# Side-chain replacements in a minibinder against a DUF4440 protein

The binder covered a surface of strands and loops on a DUF4440 domain-containing protein from Lactobacillaceae, where aromatic and aliphatic side chains lay beside backbone groups available for hydrogen bonding. All structures and outcomes described here were computed, and none was measured in the laboratory.

Target sequence: MTVKINEERAVARVVHQQVQGMLEKNLELLDQVIAPNAKLVHITGTVQSKAEWLQQIRLGRMHYFSSHEVLFQVVVKGKQAQVVMRNELDARIYGFRNTWPLQSKVELVKGPHGWQIIASHASMY

Starting 80-residue minibinder: GDEHIRLSEEEFNEMEKKYEFAENMYIAYDKKSKRYWIFYLFKGKFVLLGNAKTRKEAEEKAKEYNEILKEQLRKGTLFE

The two are predicted to dock like this:
């Protein structure tokens, strides 16, 4: 097993932990995997800080029921990584529940404590 | 926050198979996603609430959404 494959698995684990944290409303896990100054771009183009994004989950304004992974691609380059994933995401947003076909382009950096998400851009596919 | 896609009237007018399902509630077909989109007209914008693969499924969802909208309007909590 090469060093690159180990890093790809580490990156994949972090992004899967973000999805797990969303489904379980696990704010501690989400706090661990998302970098302090991360920017999360919603499908509307609205940019949320980490704190703003976590608050929507904490308040239950965004509630995630299930996620079906359709695509998951990892690219690692040194201490930077990118993931493109596609999920059928079953979520209730401000009271309206729907399954969304979401693509997420996720950027990560490797810091002293491992890989963390620094950006995420959601769109529909 | 602003977590729902909102279309202008011009953007909505370009969608296919558009119709009003109920008061302020519209269904239209999106060619890119190959799905029916369900909208609520609010303050001059078409707010995207959900989608479905078939027109029948879209209308079933729209009925459910309409009951939620009535409750949120009554409580003054729409889109909060």
């Amino acid at each position: 097993m090469t060093v690159k494959i180990n890093e790809e698995r580490a990156v994949a684990r972090v992004v899967h932990q973000q999805v797990q944290g969303m489904l379980e409303k696990n704010l501690e896990l989400l706090d661990q995997v998302i970098a302090p100054n991360a920017k999360l771009v919603h499908i509307t183009g609205t940019v949320q800080s980490k704190a703003e994004w976590l608050q929507q989950i904490r308040l239950g304004r965004m509630h995630y029921f299930s996620s079906h992974e359709v695509l998951f691609q990892v690219v690692v380059k040194g201490k930077q990584a990118q993931v493109v994933m596609r999920n059928e995401l079953d979520a209730r947003i401000y009271g309206f529940r729907n399954t969304w076909p979401l693509q997420s382009k996720v950027e990560l950096v490797k810091g002293p404590h491992g890989w963390q998400i620094i950006a995420s851009h959601a769109s529909m596919y | 926050g602003d977590e729902h896609i909102r279309l202008s009237e011009e953007e909505f007018n370009e969608m296919e198979k558009k119709y009003e399902f109920a008061e302020n509630m519209y269904i239209a077909y999106d060619k890119k996603s190959k799905r029916y989109w369900i909208f609520y007209l609010f303050k001059g914008k078409f707010v995207l609430l959900g989608n479905a693969k078939t027109r029948k499924e879209a209308e079933e969802k729209a009925k459910e959404y309409n009951e939620i909208l009535k409750e949120q309007l009554r409580k003054g909590t729409l889109f909060e």

The covered surface comprised target His42 to Gln48, the stretch from Ile93 to Trp100, and Met124. Each variant was built on, and compared with, the best design so far, termed the incumbent. Replacements always refer to the binder.

## Strand 4 and the surrounding contacts

The first variant combined Asp2Glu, at a loop residue that grazed target Thr44 and Thr46, with Leu48Phe, at a strand 4 residue that rested on target Trp100. The pair was predicted to be strongly destabilizing for binding. No reliable bound arrangement emerged. A phenyl ring may have crowded Trp100, but the two replacements were not separated.

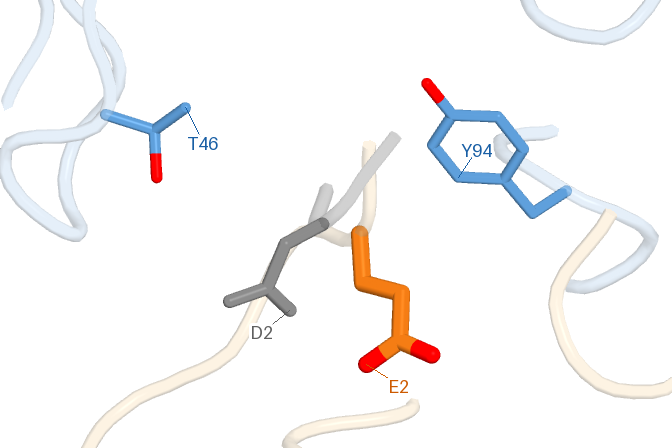
Asp2Glu near target Thr46 and Tyr94, with the old side chain gray, the new one orange and target residues blue. Each close-up shows one of several predicted models, with close polar atoms joined by dashes; the description keeps to bonds found in a majority of the models.

Gly50Met put a long side chain on strand 4, where glycine had lightly contacted target Asn98 and Trp100. Its predicted affinity trailed the incumbent's by a wide margin. The binder could not be placed with confidence, suggesting that methionine had no room.

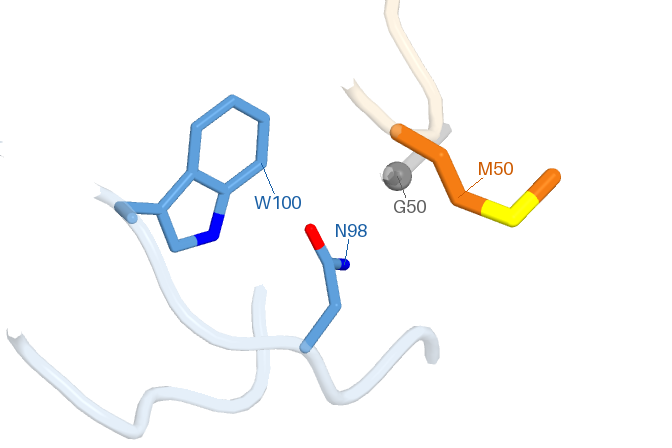
Gly50Met with target Asn98 and Trp100.

Phe79Val replaced a ring in the C-terminal loop that lay against target Phe96. It made for a much worse predicted binder. The docking became uncertain, plausibly because valine lacked the reach and flat surface to cover Phe96.

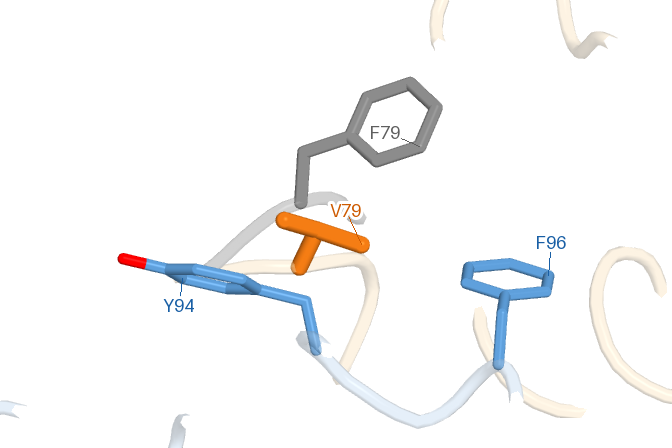
Phe79Val, laid onto the incumbent's pose, with target Tyr94 and Phe96.

Lys61Pro was evaluated in helix 2, where lysine hydrogen-bonded to target Asn98. The resulting binder was modelled as far looser than the incumbent, with no dependable pose. Proline cannot donate that bond and also disrupts helices, so either effect could have contributed.

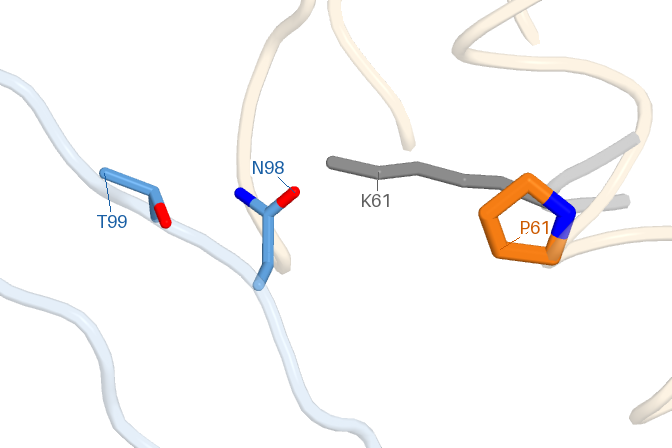
Lys61Pro, laid onto the incumbent's pose, with target Asn98 and Thr99.

Gly50Ala added a methyl group to the glycine bordering target Asn98 and Trp100. Judged against the incumbent, its predicted hold was looser. Alanine still only brushed those residues. Binder Tyr65 and the Leu49 backbone gained hydrogen bonds to Asn98, while target Tyr94 gained contact with binder His4 and lost its bond to Gly1. These exchanges did not explain the decline, although both replacements of Gly50 pointed to a tight space.

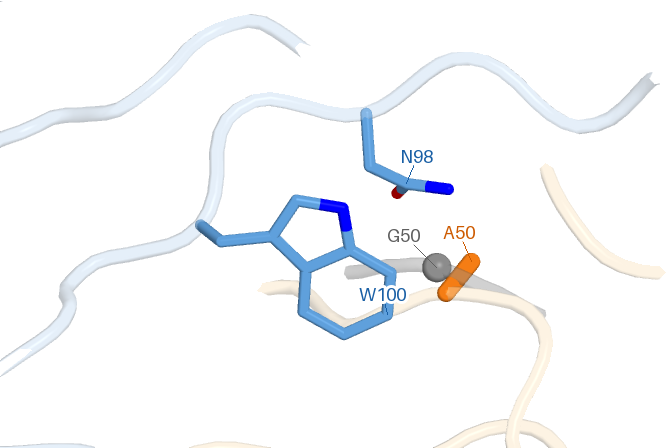
Gly50Ala with target Asn98 and Trp100.

Asp2Ser was paired with Leu49Tyr; the aspartate had skimmed target Thr44 and Thr46, and the leucine had pressed against target Phe96. The variant showed greatly reduced predicted binding and gave no trustworthy complex. The larger, more polar tyrosine may have fitted poorly beside Phe96, although the serine could also have mattered.

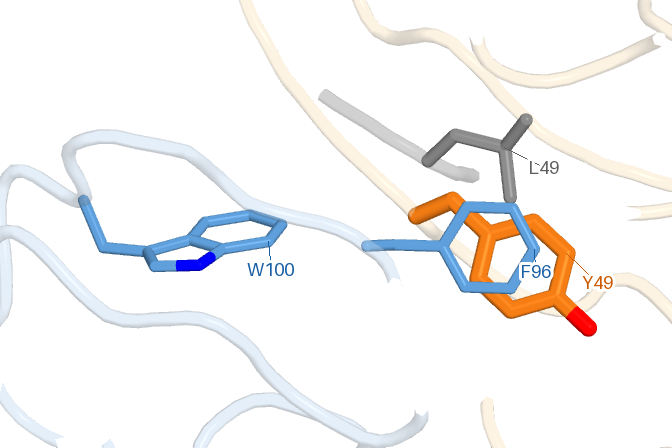
Leu49Tyr with target Phe96 and Trp100.

## The sheet and helix 2

Met25Ile altered a strand 2 residue that had no persistent contact with the target. It was computed to be neutral for binding. Isoleucine likewise stayed clear of the interface, and the starting design remained the incumbent.

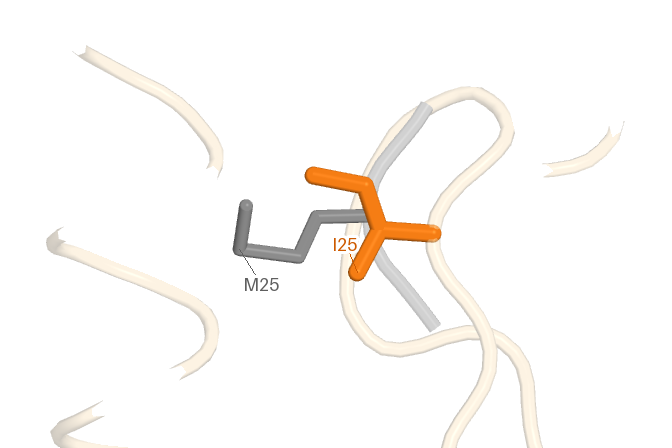
Met25Ile, with no target residue close enough to be drawn.

Asn51Val changed a strand 4 residue that hydrogen-bonded through its backbone to target Asn98 and also bonded to the backbone of target Thr99. Its predicted affinity exceeded the incumbent's, and it was carried forward. Valine kept only the Asn98 bond; elsewhere, binder His4 met target Tyr94 and binder Glu3 left target His42. Valine favors strand conformations and may have steadied the backbone pairing enough to outweigh the lost bond.

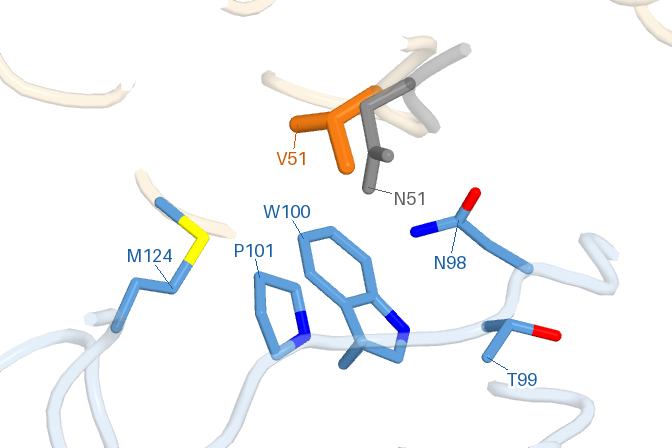
Asn51Val with target Asn98, Thr99, Trp100, Pro101 and Met124.

Leu69Ala shortened a helix 2 side chain that leaned on target Phe96. It made for a better predicted binder and was retained. Alanine still touched Phe96, and binder Leu78 now joined it, suggesting that the smaller residue let the C-terminal loop close around the ring.

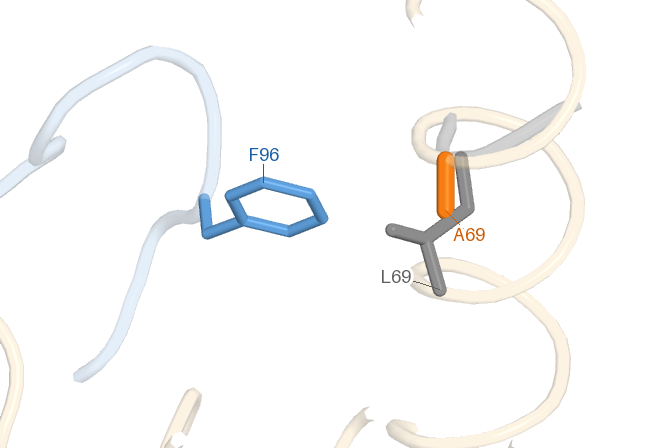
Leu69Ala with target Phe96.

## The N-terminal loop and strand 3

His4Pro and Ile5Leu were evaluated together. The histidine had contacted target Ile93 and Tyr94 and bonded to the Ile93 backbone, while the isoleucine lay on target Ile43 and Thr44. The result was modelled as about as tight as the incumbent and was not kept. Both new residues preserved the packing, but the hydrogen bond disappeared, as did contacts of binder Glu3 with target Met62 and Tyr94. Nonpolar contact apparently sufficed in this arrangement of the loop.

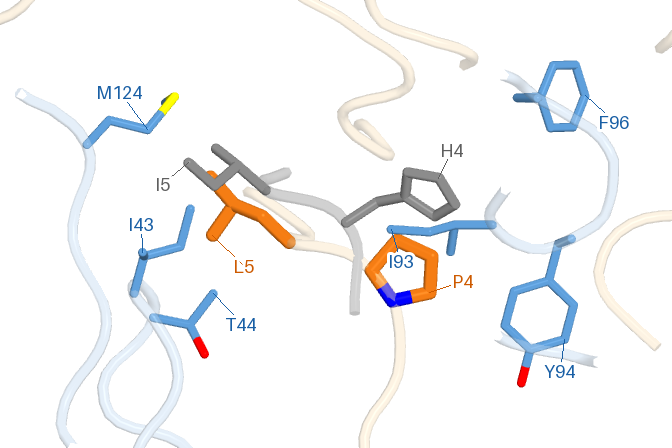
His4Pro and Ile5Leu with target Ile43, Thr44, Ile93 and Tyr94.

Asp2Tyr replaced an aspartate whose backbone, by this stage, hydrogen-bonded to target Thr44. The variant's predicted hold was firmer, and it became the incumbent. Tyrosine only grazed target Tyr94, but its neighbors rearranged. Binder His4 gained contact with target His42 and a backbone bond to Thr44. Binder Glu3 exchanged its contacts with target Gln48, Met62 and Tyr94 for a backbone bond to target Thr46. The benefit probably came from reseating the loop more than from the new ring's own contact.

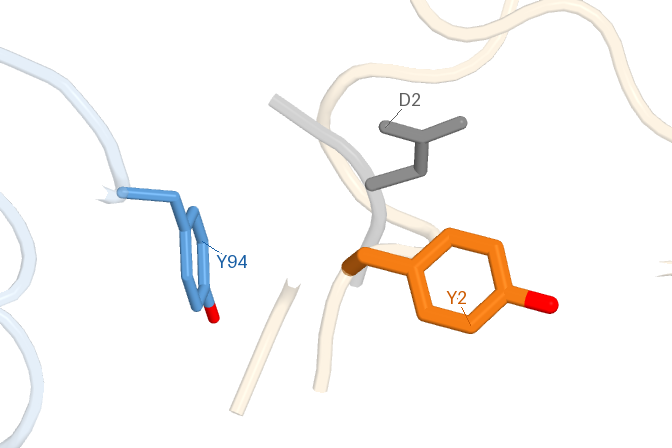
Asp2Tyr with target Tyr94.

Glu11Asp, at a helix 1 residue marginally touching target Thr44, accompanied Trp37His, at a strand 3 residue resting on target Met124. The variant showed essentially unchanged predicted binding and was set aside. Aspartate made no steady contact, histidine scarcely reached Met124, and binder Leu48 lost target Ile43. These contacts therefore seemed to contribute little.

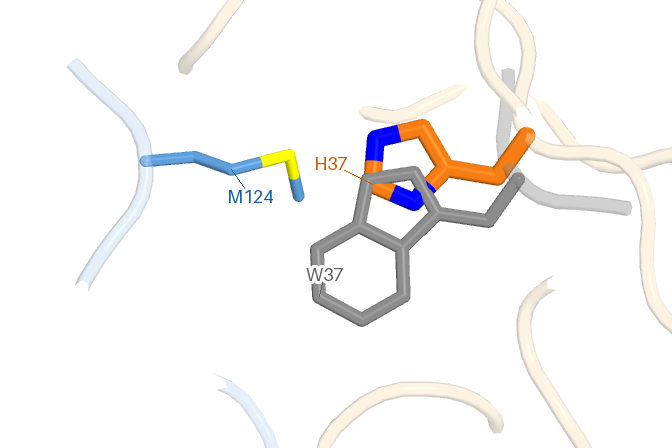
Trp37His with target Met124.

Arg35Tyr changed a strand 3 arginine that lay along target Pro101 and bonded to the backbone of target Tyr125. It was predicted to be neutral for binding and was not adopted. Tyrosine kept Pro101 and added target Met124, perhaps offsetting the lost hydrogen bond with nonpolar packing.

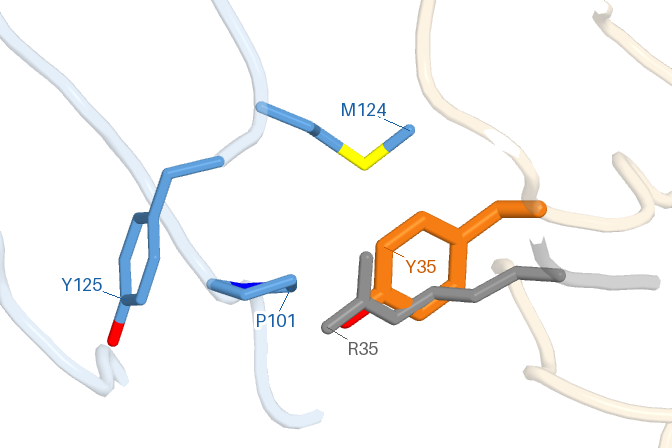
Arg35Tyr with target Pro101, Met124 and Tyr125.

Leu7Ile moved the branch point of a loop side chain with no regular target contact. Its computed affinity roughly equalled that of the incumbent, which stood. Isoleucine reached target Thr44, and binder His4 traded target Tyr94 for Met62, apparently with little net benefit.

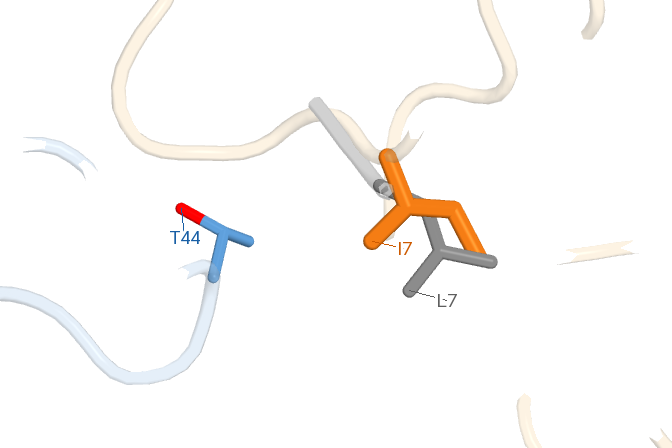
Leu7Ile with target Thr44.

Ile5Met introduced a longer, unbranched side chain where isoleucine now contacted target Ile93 and Tyr94. It made for a practically unchanged binder in the prediction, and the incumbent stayed. Methionine touched Ile93 and target Trp100, so one aromatic partner seemed to substitute for another.

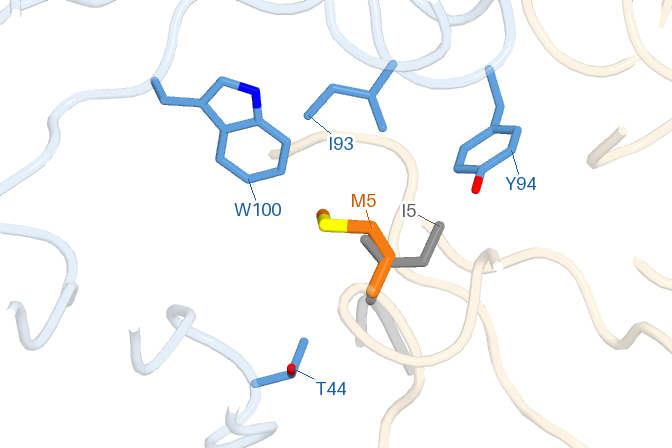
Ile5Met with target Thr44, Ile93, Tyr94 and Trp100.

## Around target Tyr94, Phe96 and Trp100

Leu49Ala trimmed the strand 4 leucine that abutted target Phe96. The resulting binder was predicted to be far looser than the incumbent. Alanine still touched Phe96, but binder His4 lost target Tyr94, binder Gln72 lost its bond to the Tyr94 backbone, and binder Glu3 lost its bond to target Thr46. Leucine's bulk probably helped seat the target loop bearing Tyr94, in contrast to binder position 69, where the same truncation had been favorable.

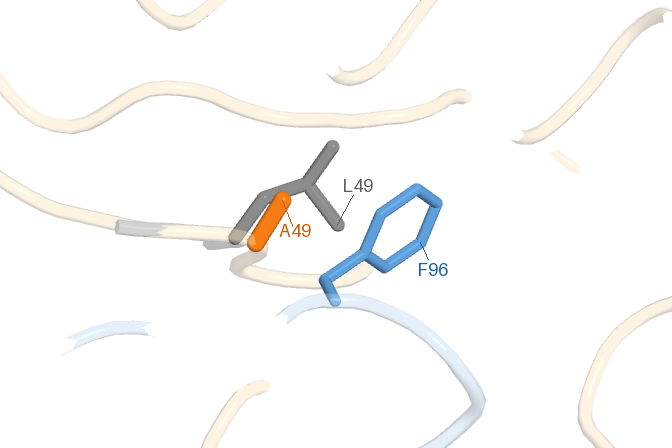
Leu49Ala with target Phe96.

His4Pro was next combined with Gln72Arg. The histidine now contacted target His42, Thr46, Gln48, Gln56 and Tyr94, with hydrogen bonds to Gln48 and, through its backbone, Thr44; the glutamine bonded to the Tyr94 backbone. Against the incumbent, the modelled hold was looser. The binder shifted, leaving proline on target Ile93 and Tyr94, while arginine preserved the glutamine's bond. Binder Ile5 moved from target Ile93 to Ile43, and binder Gly1 and Glu3 lost backbone bonds. Proline, tolerated earlier, may have become costly once His4 had acquired more partners, but an effect of arginine could not be excluded.

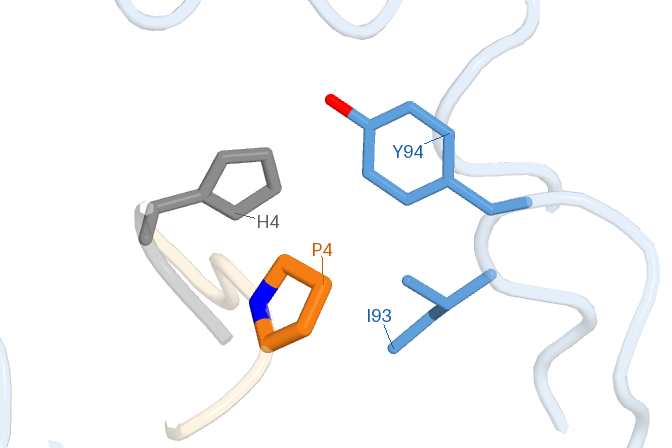
His4Pro with target Ile93 and Tyr94, the old binder laid onto the new pose.

Ile5Met was then paired with Arg6Ala; the isoleucine had lain on target Ile93 and Tyr94, and the arginine had brushed target Thr44 and Thr46. The variant showed improved predicted binding, and both replacements were carried forward. Methionine again met Ile93 and target Trp100, while alanine kept the faint threonine contacts. Binder His4 gained target Met62 but lost its bond to Gln48, and binder Gly1 and Glu3 lost backbone bonds. Because Ile5Met alone had been neutral, the gain presumably required Arg6Ala, by itself or with methionine. Removing a flexible, charged side chain may have helped the loop settle, though the contacts offered no clear explanation.

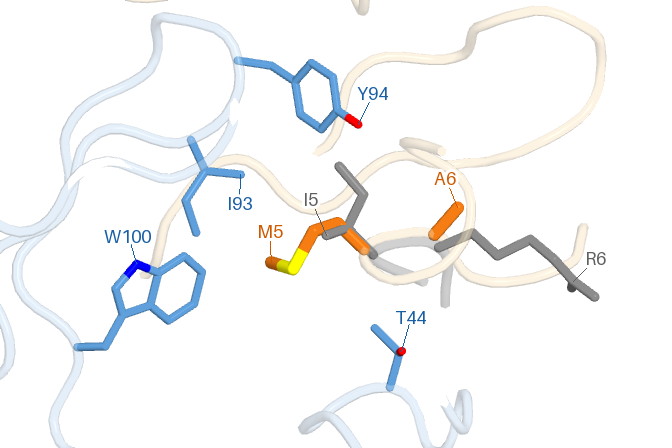
Ile5Met and Arg6Ala with target Thr44, Ile93, Tyr94 and Trp100.

Leu48Ile reshaped the strand 4 side chain lying against target Ile43 and Trp100. Its predicted affinity approximately matched the incumbent's, and it was not retained. Isoleucine kept both contacts, and binder Gly1 regained its backbone bond to target Tyr94. The site appeared to accept either aliphatic isomer.

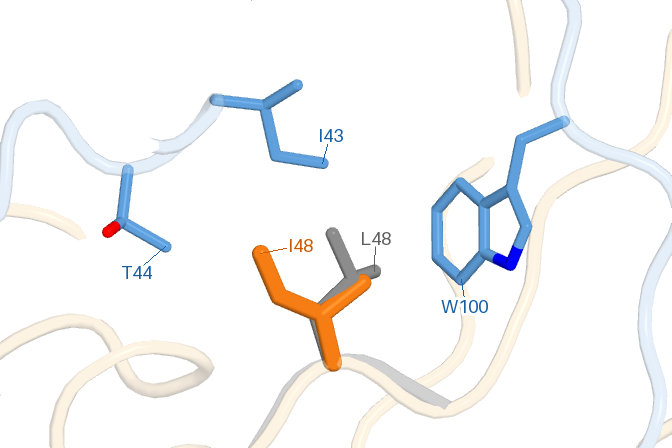
Leu48Ile with target Ile43, Thr44 and Trp100.

## The interface as a whole

The best design carried Asp2Tyr, Ile5Met, Arg6Ala, Asn51Val and Leu69Ala. It was predicted to bind far better than the starting design, and its interface was modelled with confidence.

Final sequence: GYEHMALSEEEFNEMEKKYEFAENMYIAYDKKSKRYWIFYLFKGKFVLLGVAKTRKEAEEKAKEYNEIAKEQLRKGTLFE

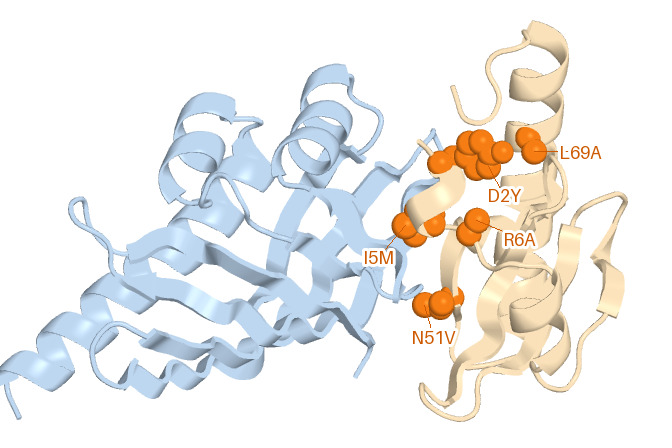
The final complex, with the target pale blue, the binder pale orange and side chains that differ from the start as orange spheres.

The predictions favored a well-fitted hydrophobic enclosure for target Phe96. Binder Leu49 and Phe79 supplied bulk that could not be spared, alongside Tyr65, Ile68 and Leu78, whereas position 69 did better with alanine. Along target Asn98 and Trp100, they favored leucine or isoleucine at binder position 48, glycine at 50, a backbone-bonded valine at 51, and a hydrogen-bonding lysine in the helix at 61.

In the binder's N-terminal loop, the preferred combination was Tyr2, His4 against target His42, Thr46 and Gln48, a nonpolar residue at 5 and a small one at 6. Binder positions 7, 11, 25, 35 and 37 tolerated the replacements tried. The predictions argued against adding a side chain at 50, shrinking 49 or 79, and placing proline at 61. Aromatic residues at 48 or 49, and proline at 4 in the reseated loop, were also suspect, although that evidence came only from paired replacements.